# Fitting a nanobody to the tryptophan face of a DUF6984 protein

A tryptophan on a beta strand is the landmark of this site on the DUF6984 family protein from Sphingobacterium daejeonense. Changes to a nanobody directed at it were tried one at a time, each on the best design so far. All structures, and all verdicts on whether binding rose, fell or held steady, came from computation rather than measurement.

Target sequence: MENRNLNIQEVLFVESLLKDTVEWKKYILQLRTAKIIDLNVKYCLRFLLQEYNYNDIETFGSNMLQKQVIDLDSVPVLISLDLDRNGNLYELDVWKSDFSDISINIFDTKVVVVNRH

Starting nanobody: QVQLQESGGGLVQAGGSLRLSCAASGTNLSEAFTGWYRQAPGKEREFVATIASEDRISYADSVKGRFTISRDNAKNTVYLQMNSLKPEDTAVYYCAVKLFGRPGIPYWGQGTQVTVSS

Modelled complex:
Amino acid sequence: MENRNLNIQEVLFVESLLKDTVEWKKYILQLRTAKIIDLNVKYCLRFLLQEYNYNDIETFGSNMLQKQVIDLDSVPVLISLDLDRNGNLYELDVWKSDFSDISINIFDTKVVVVNRH
Amino acid sequence: QVQLQESGGGLVQAGGSLRLSCAASGTNLSEAFTGWYRQAPGKEREFVATIASEDRISYADSVKGRFTISRDNAKNTVYLQMNSLKPEDTAVYYCAVKLFGRPGIPYWGQGTQVTVSS
């Protein structure tokens, strides 16, 4: 899969999640210079950070935060923002809690994201 | 290789209880999103209960107060205690695991039949 730039909706969405984190300045800088490795999974953003060269192999380290949004059928859509083993931005992952297809556009600026209870 | 093994299903009379188990290998359930789901003949699969890595638990309205999900990290197993069973609870019950850092579809167990007679 080819690398691409984030579009503005993706940047704004991820920045809105990062503002609640302790190291948000670090992550925003990483986000604004990152490319996306396309994994062909809807709403998934795998970050390729500028400071990594193309030979670096990055692996999942930890989950930094979890949020949710309520889909049109009232089923929660879960949002995970993860770090690699170096503590750097790794991946945004999005899935519906019943694993069915997601109806709303997660990156729409009108979507309300809340903390998970 | 992630593998999920469900057990504990069977035939029970209405008002009875069953305890389902989902034992996992190849992953730590303490670092995963795990749930119980059920599908009755001719119906769509529905979520029953979920437990997140930080122990946040959710239930479908139809089972609140009757079913309890729990996790034993030492045994790497998630349970579904089902009390006050009704004929409407008759279904194949599946466990599923969504791993952080692994986008895409979850891992599913093979399912275990629960039959509640009136």

Numbering runs sequentially along each chain and follows no antibody scheme, and the target's tryptophan is Trp95.

## The strands around Trp95

The first variant, F100R, replaced a CDR3 phenylalanine that lay against the target's Phe60, Asn63, Gln66 and Ser80. Predicted affinity decreased sharply, and the complex could no longer be modelled reliably. Although much of that patch is polar, it probably suits a flat, neutral ring better than a flexible, charged side chain that is costly to remove from water.

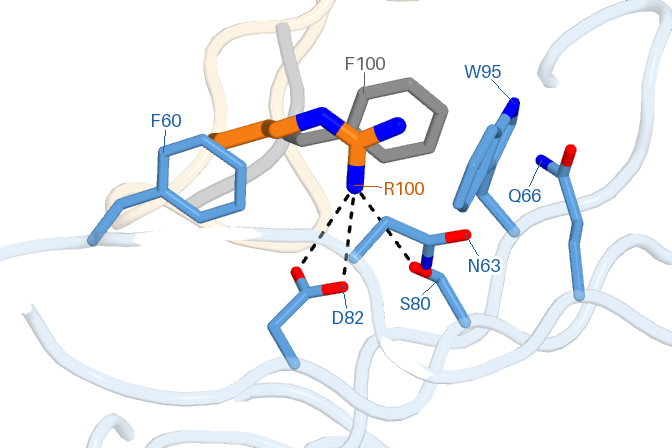
F100R is shown with the old side chain in gray, the new one in orange, and target residues including Phe60, Asn63, Gln66 and Ser80 in blue. The close-ups each come from a single predicted structure, whose polar contacts are dashed; only those that persist from model to model count as bonds in the text.

In CDR1, F33T exchanged the ring that rested on the target's Leu78 and Trp95 for threonine. This variant was expected to be a weaker binder. No dependable binding arrangement emerged, perhaps because threonine is too short and polar to cover those hydrophobic side chains.

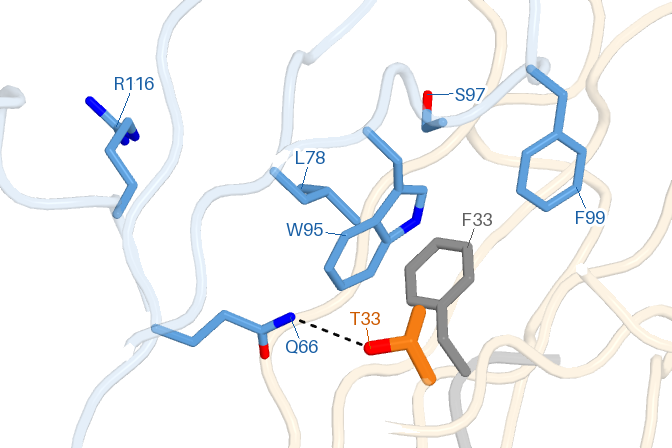
F33T is shown near the target's Leu78, Trp95, Ser97 and Phe99.

F33M offered the same Leu78 and Trp95 surface a methionine. The change was predicted to diminish binding. Methionine still reached both residues, but the binder's Phe100 lost contact with the target's Ser80. Taken with the threonine result, this suggests that hydrophobicity alone is not enough and that the breadth and rigidity of the ring matter.

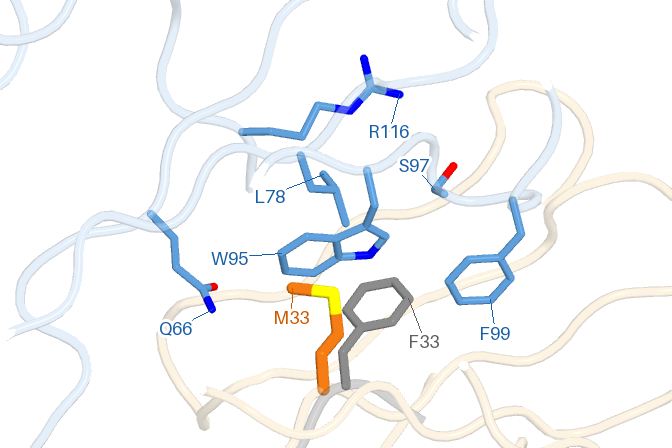
F33M appears with target residues including Leu78 and Trp95.

K98Y altered a CDR3 lysine that formed a salt bridge with the target's Asp93 while lying against Trp95 and Phe99. The result was a large decrease in predicted affinity, with no trustworthy model of the complex. Lysine seems to do two jobs here, laying its hydrocarbon stem on the rings and presenting a charged tip to the aspartate. Tyrosine cannot supply that charge.

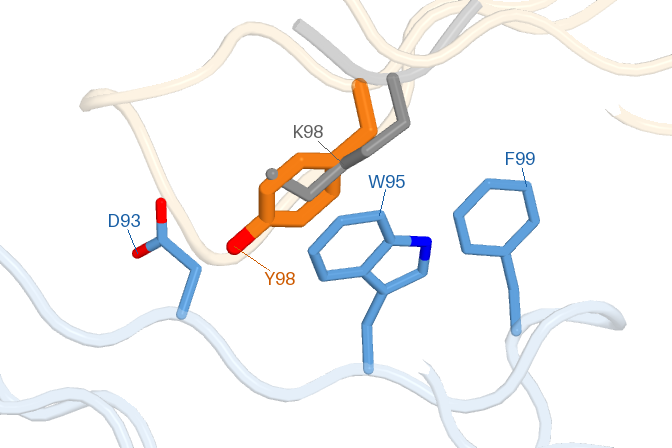
K98Y is drawn beside the target's Asp93, Trp95 and Phe99.

## The CDR3 glycine near Asp82

The binder's Gly101 made a backbone hydrogen bond to the target's Asp82, and G101N gave it a small polar side chain. Predicted affinity decreased. The nanobody could not be placed with confidence, so there were no new contacts to interpret. Glycine can adopt backbone angles that are difficult for other residues, which may matter in this loop.

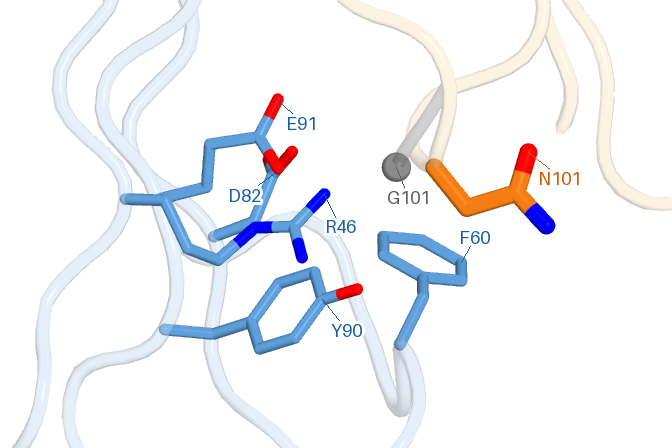
G101N is shown with the target's Arg46, Phe60, Asp82 and Glu91.

G101Y put an aromatic ring on the same Asp82-bonded stretch of backbone. It was expected to make a much weaker binder. Again no reliable complex was obtained, and the heavier penalty would fit a position with little spare room.

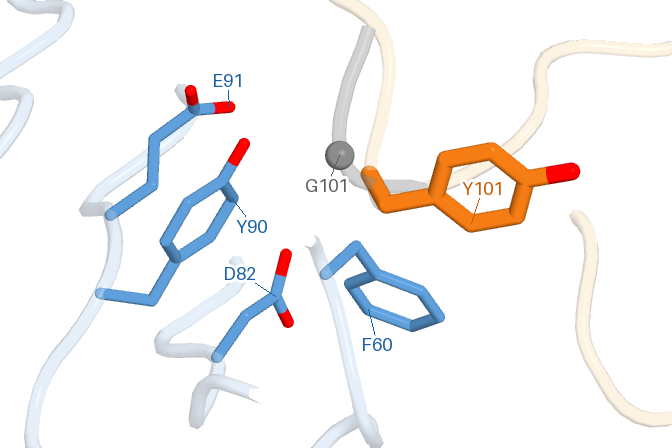
G101Y appears among the target's Phe60, Asp82, Tyr90 and Glu91.

With G101E, the glycine facing Asp82 became an acid, a change predicted to diminish binding. The glutamate touched the target's Phe60 and the binder's Pro103 reached the target's Leu39, but the backbone hydrogen bond disappeared and the binder's Phe100 left the target's Gln66. Repulsion from Asp82 may have contributed. Since neutral replacements also fared worse, the simpler inference is that this spot accommodates side chains poorly. The starting nanobody remained the best design so far.

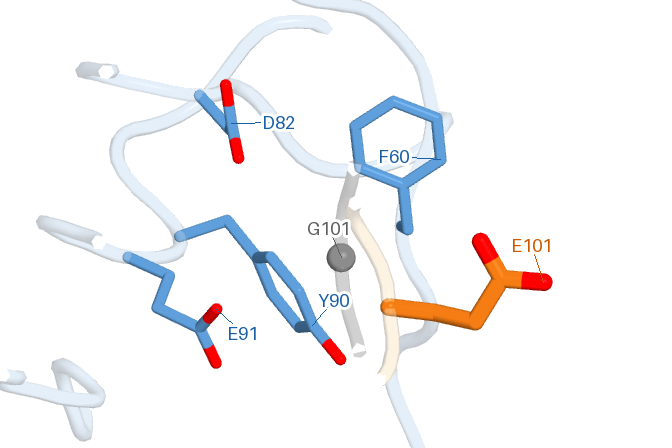
G101E is drawn with the target's Phe60, Asp82, Tyr90 and Glu91.

## CDR3 against the Phe99 loop

P106A replaced a CDR3 proline that sat against the target's Phe99. Predicted affinity increased greatly, and this variant became the best design so far. Alanine touched the same phenylalanine, so the contacts do not explain the gain. Possibly, removing the proline ring let the backbone relax while a methyl group preserved the packing.

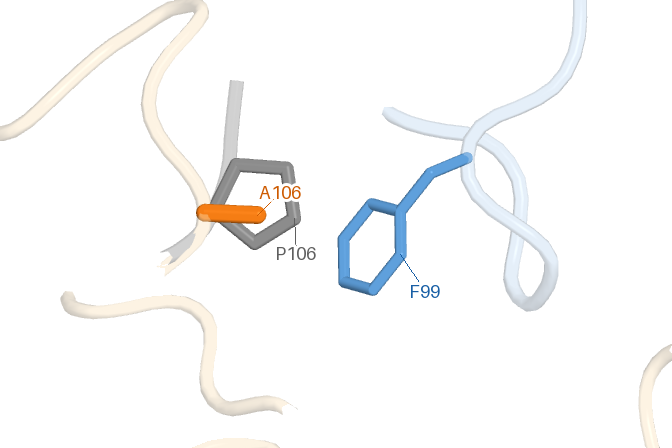
P106A is shown next to the target's Phe99.

On that new background, A106G removed the methyl group that met Phe99. This was predicted to diminish binding severely. Glycine only grazed the ring, and the nanobody shifted on the target. Its framework Tyr37 came away from Asp98 and Phe99, and its Phe33 traded Ser97 for Gln66. New contacts from the binder's Arg56 to Asn63 and from its Ala96 to Phe99 did not compensate. Alanine probably strikes a balance, being less constrained than proline but firmer and better able to pack than glycine.

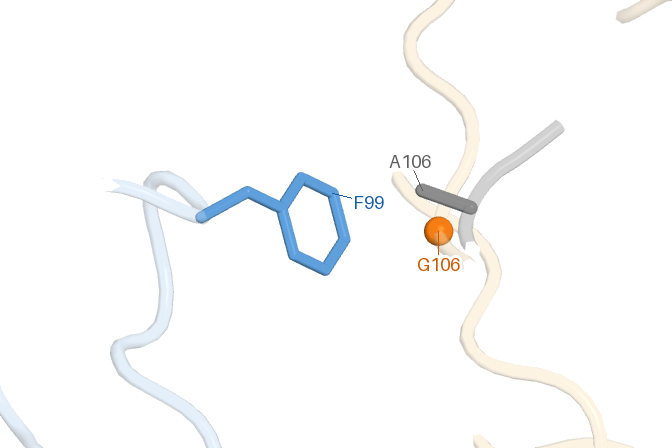
A106G is drawn with the target's Phe99.

## CDR2 and the base of CDR3

Ser53 in CDR2 was hydrogen-bonded to the target's Gln66, and S53R swapped it for a long, basic residue. A weaker binder was expected from this change. Arginine bonded to the target's Asn63 instead, and the neighboring binder residue Glu54 lost its own hydrogen bond to Gln66. The longer side chain probably overshot a partner that serine reached comfortably.

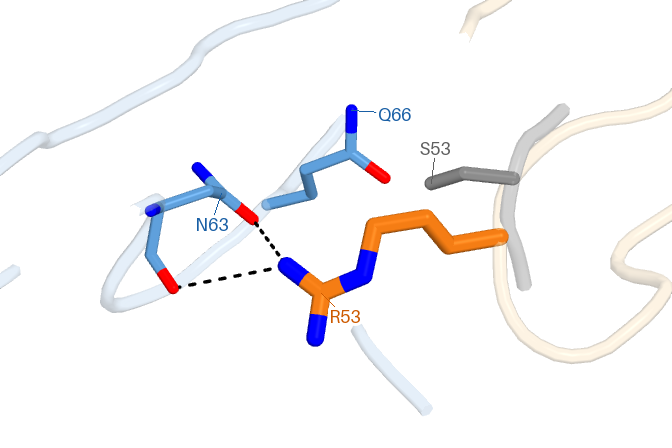
S53R appears alongside the target's Asn63 and Gln66.

At the base of CDR3, A96Y enlarged an alanine that only brushed the target's Phe99. Predicted affinity fell steeply. Tyrosine did pack against Phe99, but the binder's Tyr37 lost its hydrogen bond to the backbone of the target's Ser97. The binder's Phe33 also moved from Leu78 and Ser97 to Gln66 and Ser80. The added bulk seems to have gained a local contact by disturbing more useful ones nearby.

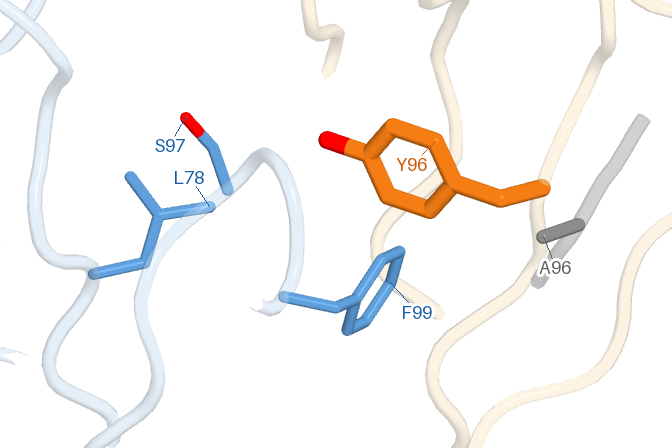
A96Y is shown with the target's Leu78, Ser97 and Phe99.

K98Y was then tried with Ala106 in place, again replacing the lysine that paired with the target's Asp93 and leaned on Trp95 and Phe99. This variant was expected to be a far weaker binder, and it gave no convincing bound structure. The preference for lysine apparently did not depend on whether position 106 held proline or alanine.

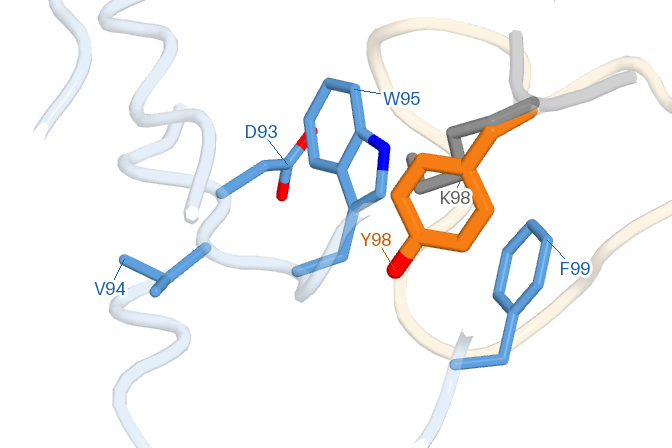
K98Y is drawn near the target's Asp93, Val94, Trp95 and Phe99.

Back in CDR2, S58N lengthened a serine that made only glancing contact with the target's Pro76. The change was predicted to boost binding and was carried forward with P106A. Asparagine settled against Pro76 and formed a hydrogen bond with the target's Gln68, while the binder's Glu54 gained packing against Gln66. The amide probably had just enough extra reach to engage this polar part of the strands.

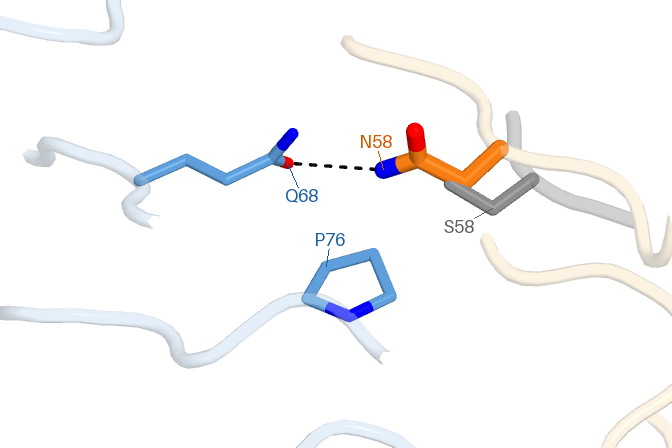
S58N is shown beside the target's Gln68 and Pro76.

## Loop positions around Gln66 and Trp95

A32L changed a CDR1 alanine that had no consistent contact with the target. Predicted affinity decreased markedly. Leucine found no lasting partner either, but the binder's Glu54 lost its hydrogen bond and packing with the target's Gln66. Meanwhile the binder's Arg56 came against Gln66 and its Phe33 against Phe99. The effect was presumably indirect, with the larger side chain altering how the nanobody's loops sat together.

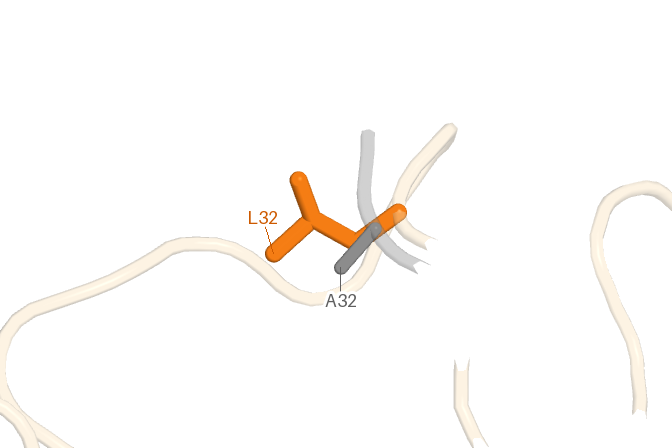
A32L is shown with no target residue close enough to be drawn.

E54D shortened the CDR2 glutamate that hydrogen-bonded to and rested on the target's Gln66. The variant was expected to be a stronger binder and, with P106A and S58N retained, became the best design so far. Aspartate scarcely reached Gln66, so the contacts do not account for the improvement. A shorter acid has less flexibility to lose on binding, though that explanation is speculative. The result also cautions against blaming the S53R and A32L outcomes solely on the lost Glu54 hydrogen bond.

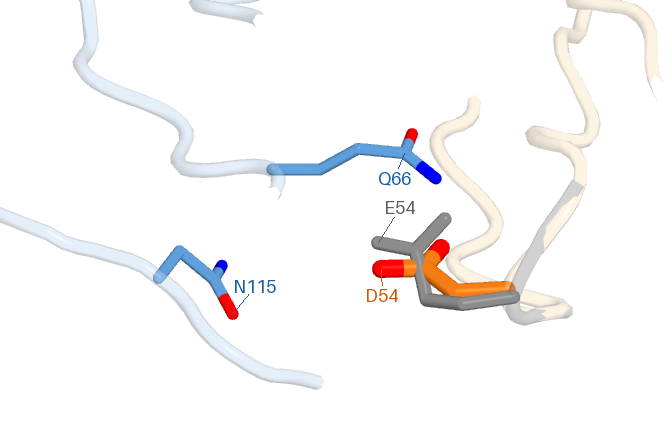
E54D appears with the target's Gln66 and Asn115.

K98F placed a purely hydrophobic ring where the binder's lysine met Asp93, Trp95 and Phe99. It was predicted to diminish binding substantially. Phenylalanine lay against the target's Trp95, Ser97 and Phe99, but the salt bridge was gone and the nanobody changed position. In its framework, Tyr37 lost contact with Phe99 and Phe47 with Asp98. Together with the tyrosine variants, this suggests that aromatic packing cannot replace lysine's charge and slender shape.

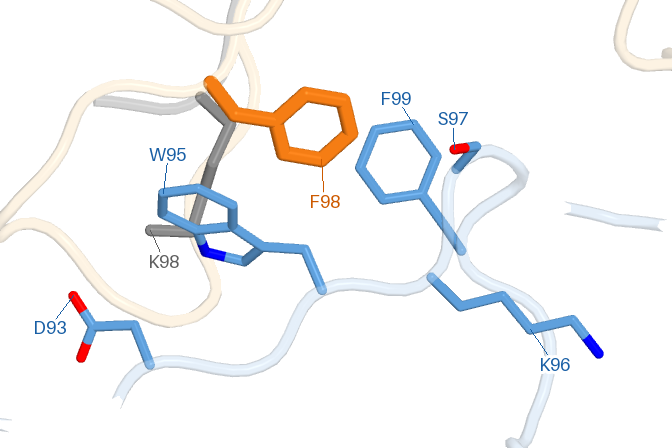
K98F is drawn among the target's Asp93, Trp95, Ser97 and Phe99.

G104P introduced proline at a CDR3 glycine that lightly touched the target's Val41. A large decrease in predicted affinity followed. Proline contacted Val41 and Trp95, and the binder's Gly101 regained its backbone hydrogen bond to Asp82, which had lapsed along the way. However, the binder's Pro103 lifted off Val41 and Cys44, and its Phe47 left Pro76. Consecutive prolines may have forced the loop into a shape that fitted less well overall.

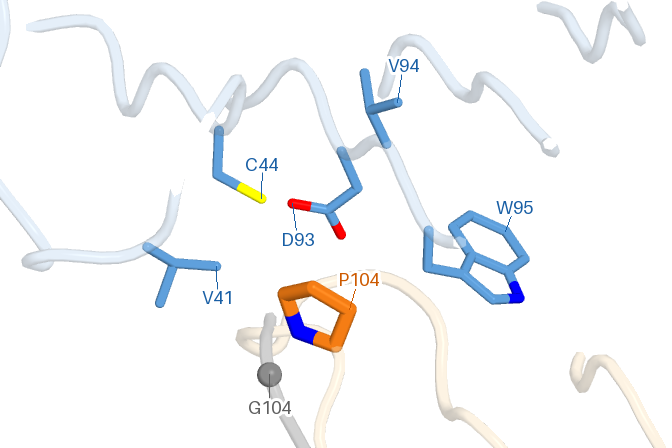
G104P is shown with the target's Val41, Cys44, Asp93 and Trp95.

## The interface as a whole

The best design overall was P106A+S58N+E54D. It was expected to be a much stronger binder than the starting nanobody, and its interface was modelled with confidence.

Final nanobody: QVQLQESGGGLVQAGGSLRLSCAASGTNLSEAFTGWYRQAPGKEREFVATIASDDRINYADSVKGRFTISRDNAKNTVYLQMNSLKPEDTAVYYCAVKLFGRPGIAYWGQGTQVTVSS

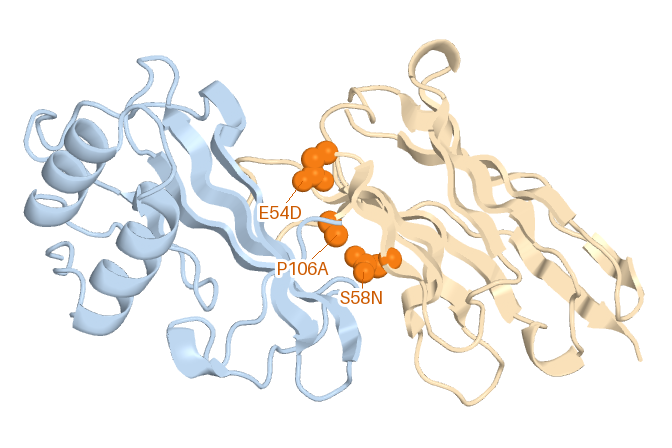
The whole final complex is shown with the target in pale blue, the binder in pale orange, and the side chains of P106A+S58N+E54D as orange spheres.

The predictions favor a binder that covers the target's Trp95 and Phe99 while pairing a positive charge with Asp93. In this nanobody that meant lysine at 98, phenylalanine at 33 over Leu78 and Trp95, and phenylalanine at 100 against Phe60 and its polar neighbors. Framework residues Tyr37, Phe47 and Trp108 met the target loop from Ser97 to Phe99, and the binder's Pro103 covered Val41 and Cys44, although none of these positions was varied.

Around that core, the predictions favor modest side chains: alanine at 106 against Phe99, serine at 53 for Gln66, asparagine at 58 for Gln68 and Pro76, and aspartate over glutamate at 54. They disfavor aromatic rings at 98, loss of the rings at 33 and 100, added bulk at 32, 53, 96 and 101, proline at 104, and either proline or glycine at 106. On this target, a new contact was often a poor bargain in the models when it displaced packing that was already there.